Biochemist: A phenylalanine on a target loop sits among several binder side chains. What are the two proteins?

Structural biologist: The target is a Mut7-C RNAse domain-containing protein from Bacteria candidate phyla, and the binder is a nanobody. Every structure and binding outcome here is computed, not measured.

Biochemist: The target sequence is: MPNRKRSPAFVADAMLGKLTRWLRLLGAKVFFSESKNDDDAIKQAVKEKAVLLTRNEALAQKAGDYAKTVLFKTNDSFEQLRIVMRKFGLKANGAQSFALCPKCGGKIKRIVKAKVESRVFPRVFEQQRLFWACGKCKQIYWKGSHFKKITKKLEAIKRNASNRKTK

The starting nanobody, our first template, is: QVQLQESGGGLVQAGGSLRLSCTYSGQTSNINELGWFRQAPGKERETVATITVDKGKPQYADAVKGRFTISRDNAKDTVYLEMNSLKPEDTAVYYCASLSRGGLDLGSINWGQGTQVTVSS

Here is the predicted structure of the unmutated complex.
Amino acid sequence: MPNRKRSPAFVADAMLGKLTRWLRLLGAKVFFSESKNDDDAIKQAVKEKAVLLTRNEALAQKAGDYAKTVLFKTNDSFEQLRIVMRKFGLKANGAQSFALCPKCGGKIKRIVKAKVESRVFPRVFEQQRLFWACGKCKQIYWKGSHFKKITKKLEAIKRNASNRKTK
Amino acid sequence: QVQLQESGGGLVQAGGSLRLSCTYSGQTSNINELGWFRQAPGKERETVATITVDKGKPQYADAVKGRFTISRDNAKDTVYLEMNSLKPEDTAVYYCASLSRGGLDLGSINWGQGTQVTVSS
């Protein structure tokens, strides 16, 4: 098998909307379940061989041996993201990053700046040089000036946990 | 996500006035700028007016300067477009939009469904 590690797909329940968007931006495939029926989320996790993400302890217990499950004790989506990144080796600047639309999970690609002039605010068009578009939902994205700093902060927290052994 | 709902469109005679409203909700703390855009039949969507959230600084397309006013009511989470001295060429679907900076400082735009403005001669 290849030595390179890839993240699994995920199933996220309706309470994990922010986490879903962030995982997609980091290149993870996430099936977002809008169903209130616990069995639907479990069935999808089994079908897709995906990890079930939830804050619902009863759902996690019911999933049992059917699907690998992560139960969050916190409702802080940034902390949830760090947990998933650590457990599954996701990286903010990895090869799969910025490939999936945070909104819909479709593929995003670079788009020529001239083609977005009518689709963004004039100030954004003047200030930004690089744009991405989702082929599915047509959403336009660009990276803010703090994008690199924030993604480094996510990676630094992971490295800080490793550095605790040096004491 | 930000949700946007336009209202106030309709039929008006040339020289008349109309006020559009757009109520925004959801993750509104991430909104940096609000705007009105329009799309006439067979044409591309174009900017009409924008307003920054922090300073309330408006910007207008040349075709509407002096006739249209964008404003914002923070207490009602509503942005307005007051349209005066309307011309038949102002006929279009008008869209409200929000410019947001979400998690990881990713910029994106949310669009309303649009409201029709028809200016008869």
């Amino acid at each position: 098998m290849p030595n390179r590690k890839r993240s699994p797909a995920f199933v996220a329940d309706a309470m994990l909307g922010k986490l879903t968007r962030w995982l997609r931006l980091l290149g993870a495939k996430v099936f977002f379940s809008e169903s209130k029926n616990d069995d639907d989320a479990i069935k999808q996790a089994v079908k897709e061989k995906a990890v079930l993400l939830t804050r619902n302890e009863a759902l996690a217990q019911k999933a049992g041996d059917y699907a690998k499950t992560v139960l969050f004790k916190t409702n802080d989506s940034f902390e949830q993201l760090r947990i998933v990144m650590r457990k599954f080796g996701l990286k903010a600047n990895g090869a799969q990053s910025f490939a999936l639309c945070p909104k819909c999970g479709g593929k995003i690609k670079r788009i020529v700046k001239a083609k977005v002039e009518s689709r963004v605010f004039p100030r954004v068009f003047e200030q930004q040089r690089l744009f991405w578009a989702c082929g599915k939902c047509k959403q336009i994205y660009w990276k803010g000036s703090h994008f690199k700093k924030i993604t480094k902060k996510l990676e630094a927290i992971k490295r800080n946990a490793s550095n605790r052994k040096t004491k | 996500q930000v949700q946007l709902q336009e209202s106030g469109g309709g039929l008006v005679q040339a020289g008349g006035s109309l006020r559009l409203s757009c109520t925004y909700s959801g993750q509104t703390s991430n909104i940096n700028e609000l705007g009105w855009f329009r799309q006439a039949p067979g044409k591309e969507r174009e900017t009409v007016a924008t307003i920054t959230v922090d300073k309330g600084k408006p910007q207008y397309a040349d075709a509407v300067k002096g006739r249209f006013t964008i404003s914002r009511d923070n207490a009602k989470d509503t942005v307005y477009l007051e349209m005066n001295s309307l011309k038949p060429e102002d006929t279009a679907v008008y869209y409200c939009a929000s410019l947001s900076r979400g998690g990881l400082d990713l910029g994106s735009i949310n669009w309303g469904q649009g409201t029709q403005v028809t200016v008869s001669s």

Numbered sequentially along each chain, that phenylalanine is the target's F121. Take L to M at position 106, in the binder's CDR3, where leucine rests against target L25, F98 and Y141. Is binding lost?

Structural biologist: No, it's predicted to be preserved. Methionine meets the same residues, so either hydrophobic side chain seems to fit.

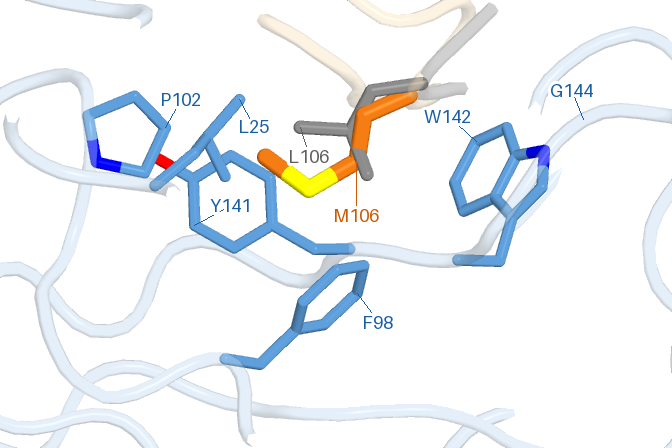
L to M at position 106 near target L25, F98 and Y141, with the old side chain gray, the new orange and the target blue. These views use one predicted model apiece and draw its polar contacts as dashes; the text counts only contacts that most of the models share.

Biochemist: Next is D to G at CDR3 position 105. The aspartate touches target G144 and H146 and hydrogen-bonds to the backbone from G144 to H146. The consequence?

Structural biologist: None predicted. Glycine keeps only the backbone bond to G144, but binder L106 gains target K143 and F147, perhaps compensating.

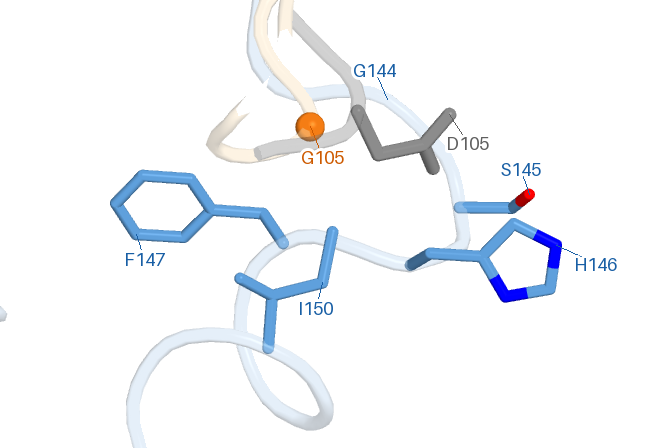
D to G at position 105 beside target G144, S145 and H146.

Biochemist: Combine that substitution with N to L at position 32, in CDR1 without steady contact, and G to Y at position 107, in CDR3 and backbone-bonded to target W142. Stronger or weaker?

Structural biologist: Neither; about equal in the model. Binder L32 finds no partner, while Y107 keeps its backbone bond and lies against target W142 and G144. That may offset losing the aspartate's contacts.

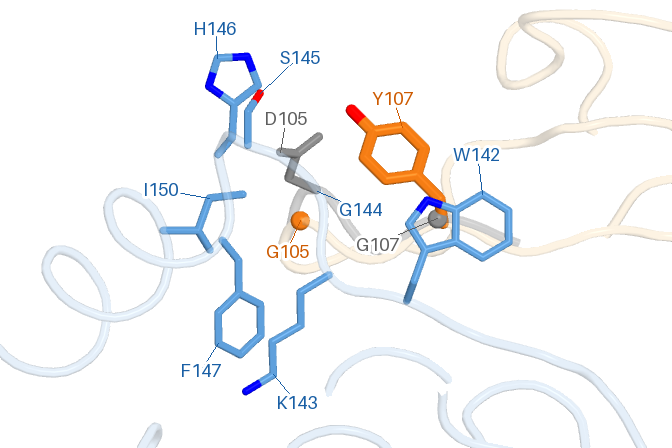
D to G at position 105 and G to Y at position 107 near target W142 and G144.

Biochemist: Binder S98, in CDR3, only grazes target F121. Would S to T at position 98 outcompete the template?

Structural biologist: Plausibly not; their predictions are evenly matched. Threonine also just brushes the ring, so its extra methyl apparently adds little.

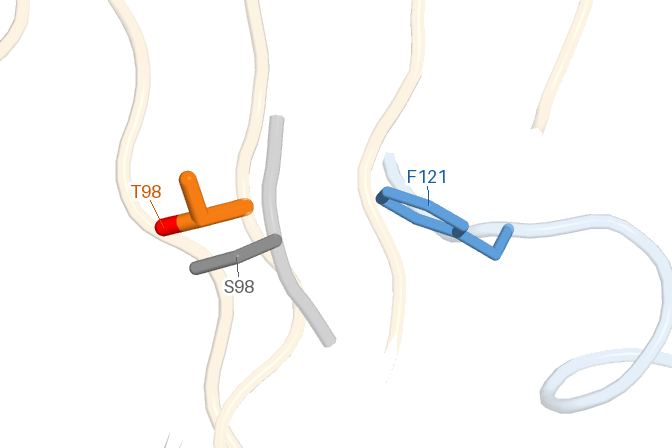
S to T at position 98 beside target F121.

Biochemist: Try L to V at position 34, Y for T at position 50, and L to K at position 106. Binder L34 in CDR1 skims target F121, T50 in CDR2 presses on it, and L106 occupies the L25 patch. Worse or better?

Structural biologist: Much worse, by prediction, with no reliable docking. Lysine may bury a charge in that hydrophobic patch, or tyrosine may crowd F121, but the substitutions can't be separated.

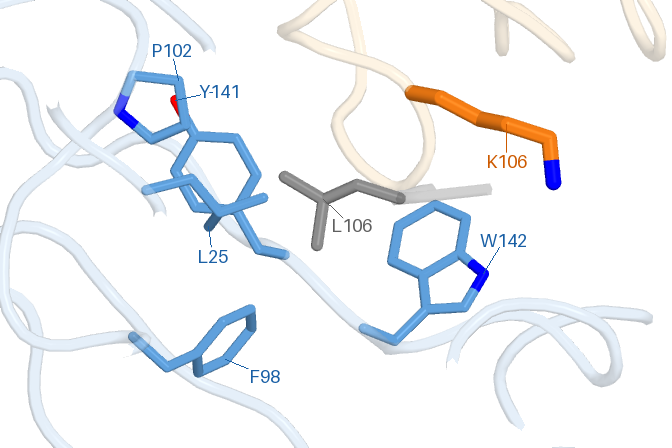
L to K at position 106, overlaid on the template's pose, near target L25, F98 and Y141.

Biochemist: Now E to V at position 33, D to E at position 105 and G to S at position 107. In CDR1, E33 touches target F121 and salt-bridges R123; the others bond to the target's backbone. Is binding lost?

Structural biologist: Yes, predicted binding declines sharply. No trustworthy complex emerges, so there are no contacts to explain why.

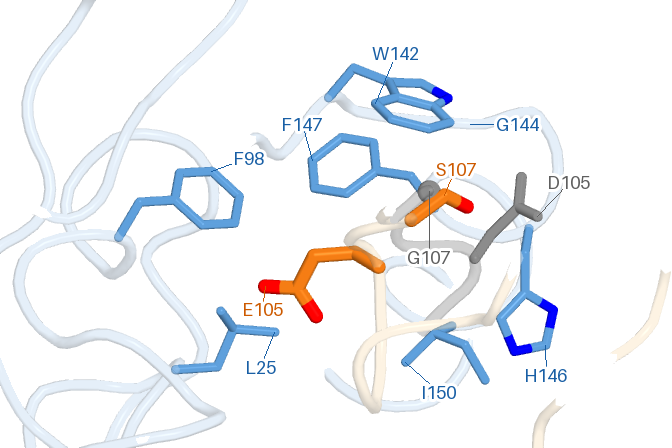
D to E at position 105 and G to S at position 107 near target W142, G144 and H146.

Biochemist: Binder A97, starting CDR3, sits against target F121. A verdict on A to Q at position 97?

Structural biologist: Decline, as modelled. Glutamine still touches F121, but binder I109 loses that ring, L106 loses target L25, and framework E44 loses its bond to target S118. The longer side chain probably pushes the surfaces apart.

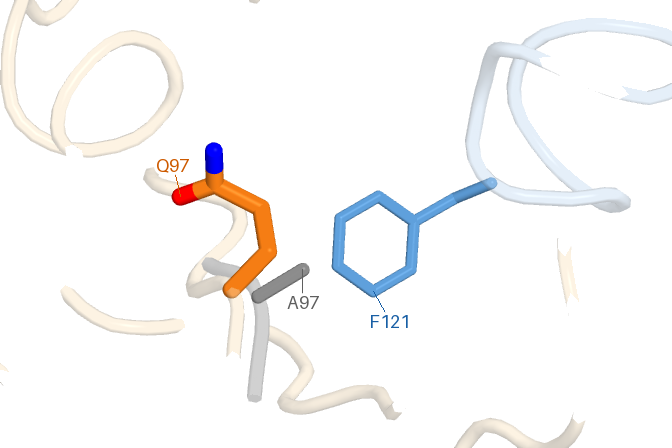
A to Q at position 97 against target F121.

Biochemist: Take E to A at position 33, D to G at position 105 and G to Y at position 107, where the template holds target R123 and the backbone from W142 to H146. Stronger or weaker?

Structural biologist: Neither, computationally. Alanine keeps F121 without the salt bridge, and tyrosine again covers W142 and G144. Gains and losses may cancel, so the starting template stays.

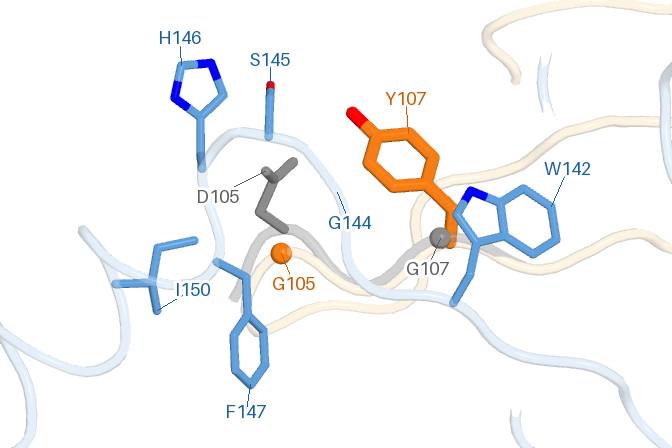
D to G at position 105 and G to Y at position 107 near target W142, G144 and H146.

Biochemist: Binder L99, in CDR3, contacts target F121, V124 and W142. Would L to E at position 99 outcompete the template?

Structural biologist: Yes, the prediction says it would, and it becomes the template. Glutamate keeps those contacts, and binder Q27 gains a hydrogen bond to target R21. Its negative charge may suit nearby target R123, though this model shows no salt bridge between them.

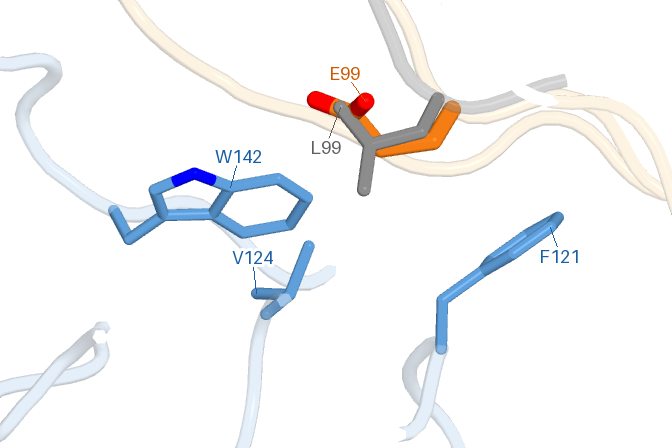
L to E at position 99 among target F121, V124 and W142.

Biochemist: Binder G103, in CDR3, hardly reaches target W22. Is G to L at position 103 worse or better?

Structural biologist: Most likely neither, in the model. Leucine spreads over target K18, R21, W22 and L25, but binder Q27's bond disappears, possibly cancelling the benefit.

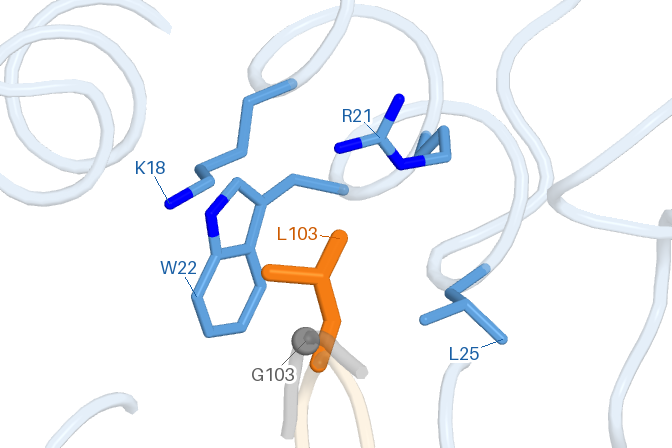
G to L at position 103 near target K18, R21, W22 and L25.

Biochemist: Consider G to Y at position 107 alone, at the backbone bond to target W142. Is binding lost?

Structural biologist: No, a gain is predicted, making this the template. Tyrosine keeps the bond and covers W142 and G144, while binder E99 now salt-bridges target R123. Earlier variants with this tyrosine lacked D105 and E99, so its benefit may depend on them.

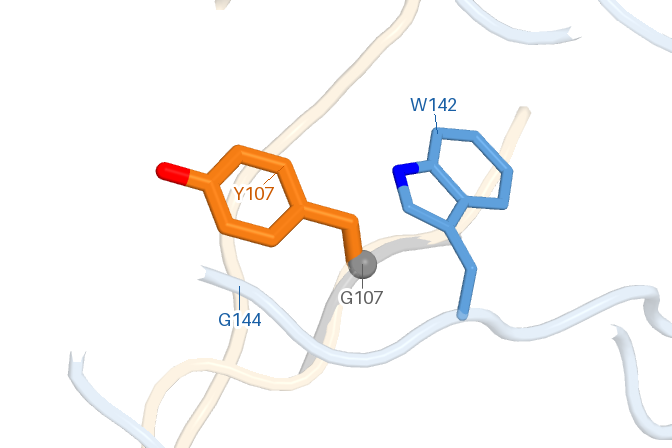
G to Y at position 107 against target W142 and G144.

Biochemist: Next come S to R at position 98, D to I at position 105 and L to I at position 106. The originals respectively graze target F121, bond to the backbone from G144 to H146, and fill the L25 patch. In a word?

Structural biologist: Decline, by prediction. Binder R98 still only grazes F121, and I106 stays in its patch. I105 turns toward target W22, L25 and I150, dropping the bonds to S145 and H146, while binder L104 loses L25. Glycine tolerably dropped those bonds too, so displacement of L104 may matter more, though no substitution is isolated.

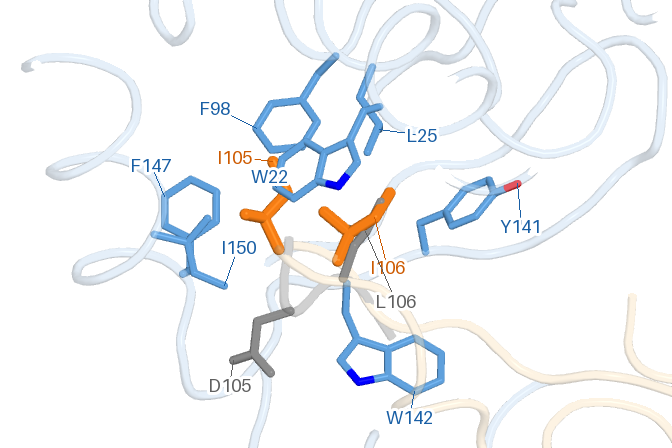
D to I at position 105 and L to I at position 106 near target W22, L25 and F98.

Biochemist: What about E to A at position 33 alone, where glutamate meets target F121 and R123? Stronger or weaker?

Structural biologist: Neither; the predictions are about equal. Alanine retains F121, and this salt bridge again looks dispensable.

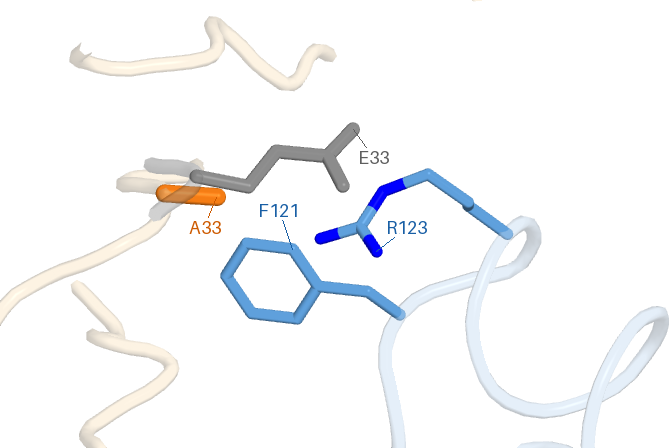
E to A at position 33 beside target F121 and R123.

Biochemist: Binder I109, in CDR3, leans on target V120 and F121. Would I to V at position 109 outcompete the template?

Structural biologist: Plausibly not; they're modelled as even. Valine keeps both and adds target W142 and a backbone bond to Q139, while framework F37 loses V120. Either branched side chain seems adequate.

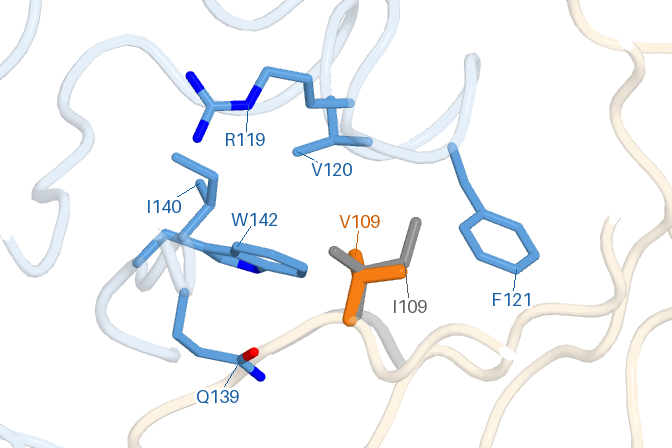
I to V at position 109 near target V120, F121 and W142.

Biochemist: In CDR3, take G to V at position 102, G to L at position 103 and L to P at position 104. The glycines make little or no contact; leucine touches target W22, L25, I150 and L154. Worse or better?

Structural biologist: Better, most likely, and the prediction makes it the template. Binder V102 touches target Y141 and makes a backbone bond to R21, L103 covers R21 and W22, and P104 meets W22, F78 and I150. Replacing glycines and adding proline may stiffen the loop in a fitting shape. L103 alone changed little earlier, and no single substitution can take the credit.

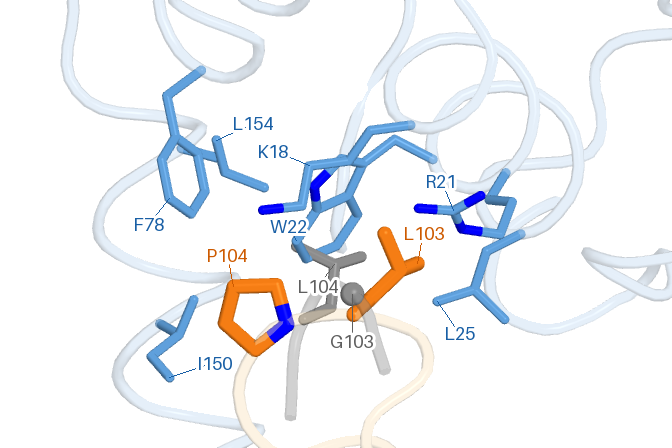
G to L at position 103 and L to P at position 104 near target R21, W22, F78 and I150.

Biochemist: Binder S108, in CDR3, hydrogen-bonds to target Q139 and the I140 backbone, and touches Y141. Is binding lost with S to H at position 108?

Structural biologist: No, it's predicted to hold, and the template stays. Histidine gives up the I140 bond but lies against Q139 and Y141, apparently an even trade.

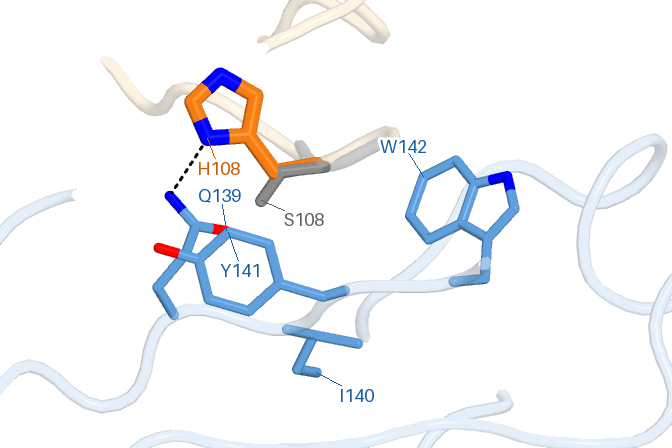
S to H at position 108 beside target Q139, I140 and Y141.

Biochemist: Which design is best overall?

Structural biologist: The one carrying E99, V102, L103, P104 and Y107, predicted to bind far better than the start, with a confidently modelled interface: QVQLQESGGGLVQAGGSLRLSCTYSGQTSNINELGWFRQAPGKERETVATITVDKGKPQYADAVKGRFTISRDNAKDTVYLEMNSLKPEDTAVYYCASESRVLPDLYSINWGQGTQVTVSS

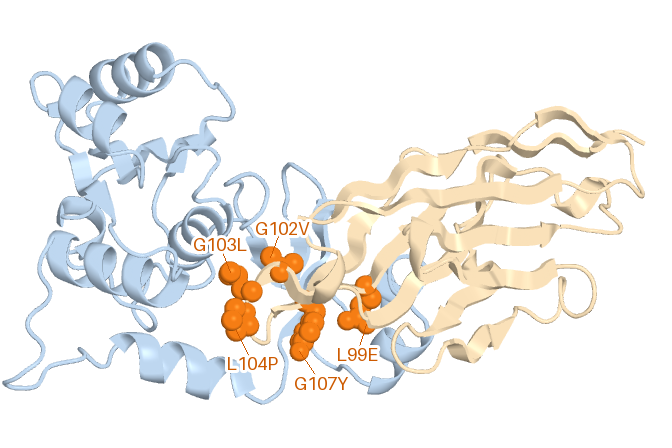
The final complex, target pale blue and binder pale orange, with side chains that differ from the start as orange spheres.

Biochemist: So what does this target want?

Structural biologist: The predictions favor enclosing target F121 with binder F37, T50, a small residue at 97 and a branched hydrophobic one at 109, plus glutamate at 99 near target R123. They favor CDR3 backbone bonds to target W142 and G144, with tyrosine at 107 alongside aspartate at 105. Valine, leucine and proline together at 102 to 104 suit the surface around target W22, and leucine or methionine at 106 suits L25 and F98. Binder positions 33 and 108 allow some change. Avoid glutamine at 97, and be wary of lysine at 106, tyrosine at 50, and glutamate or isoleucine at 105, though these fare poorly only as parts of combinations.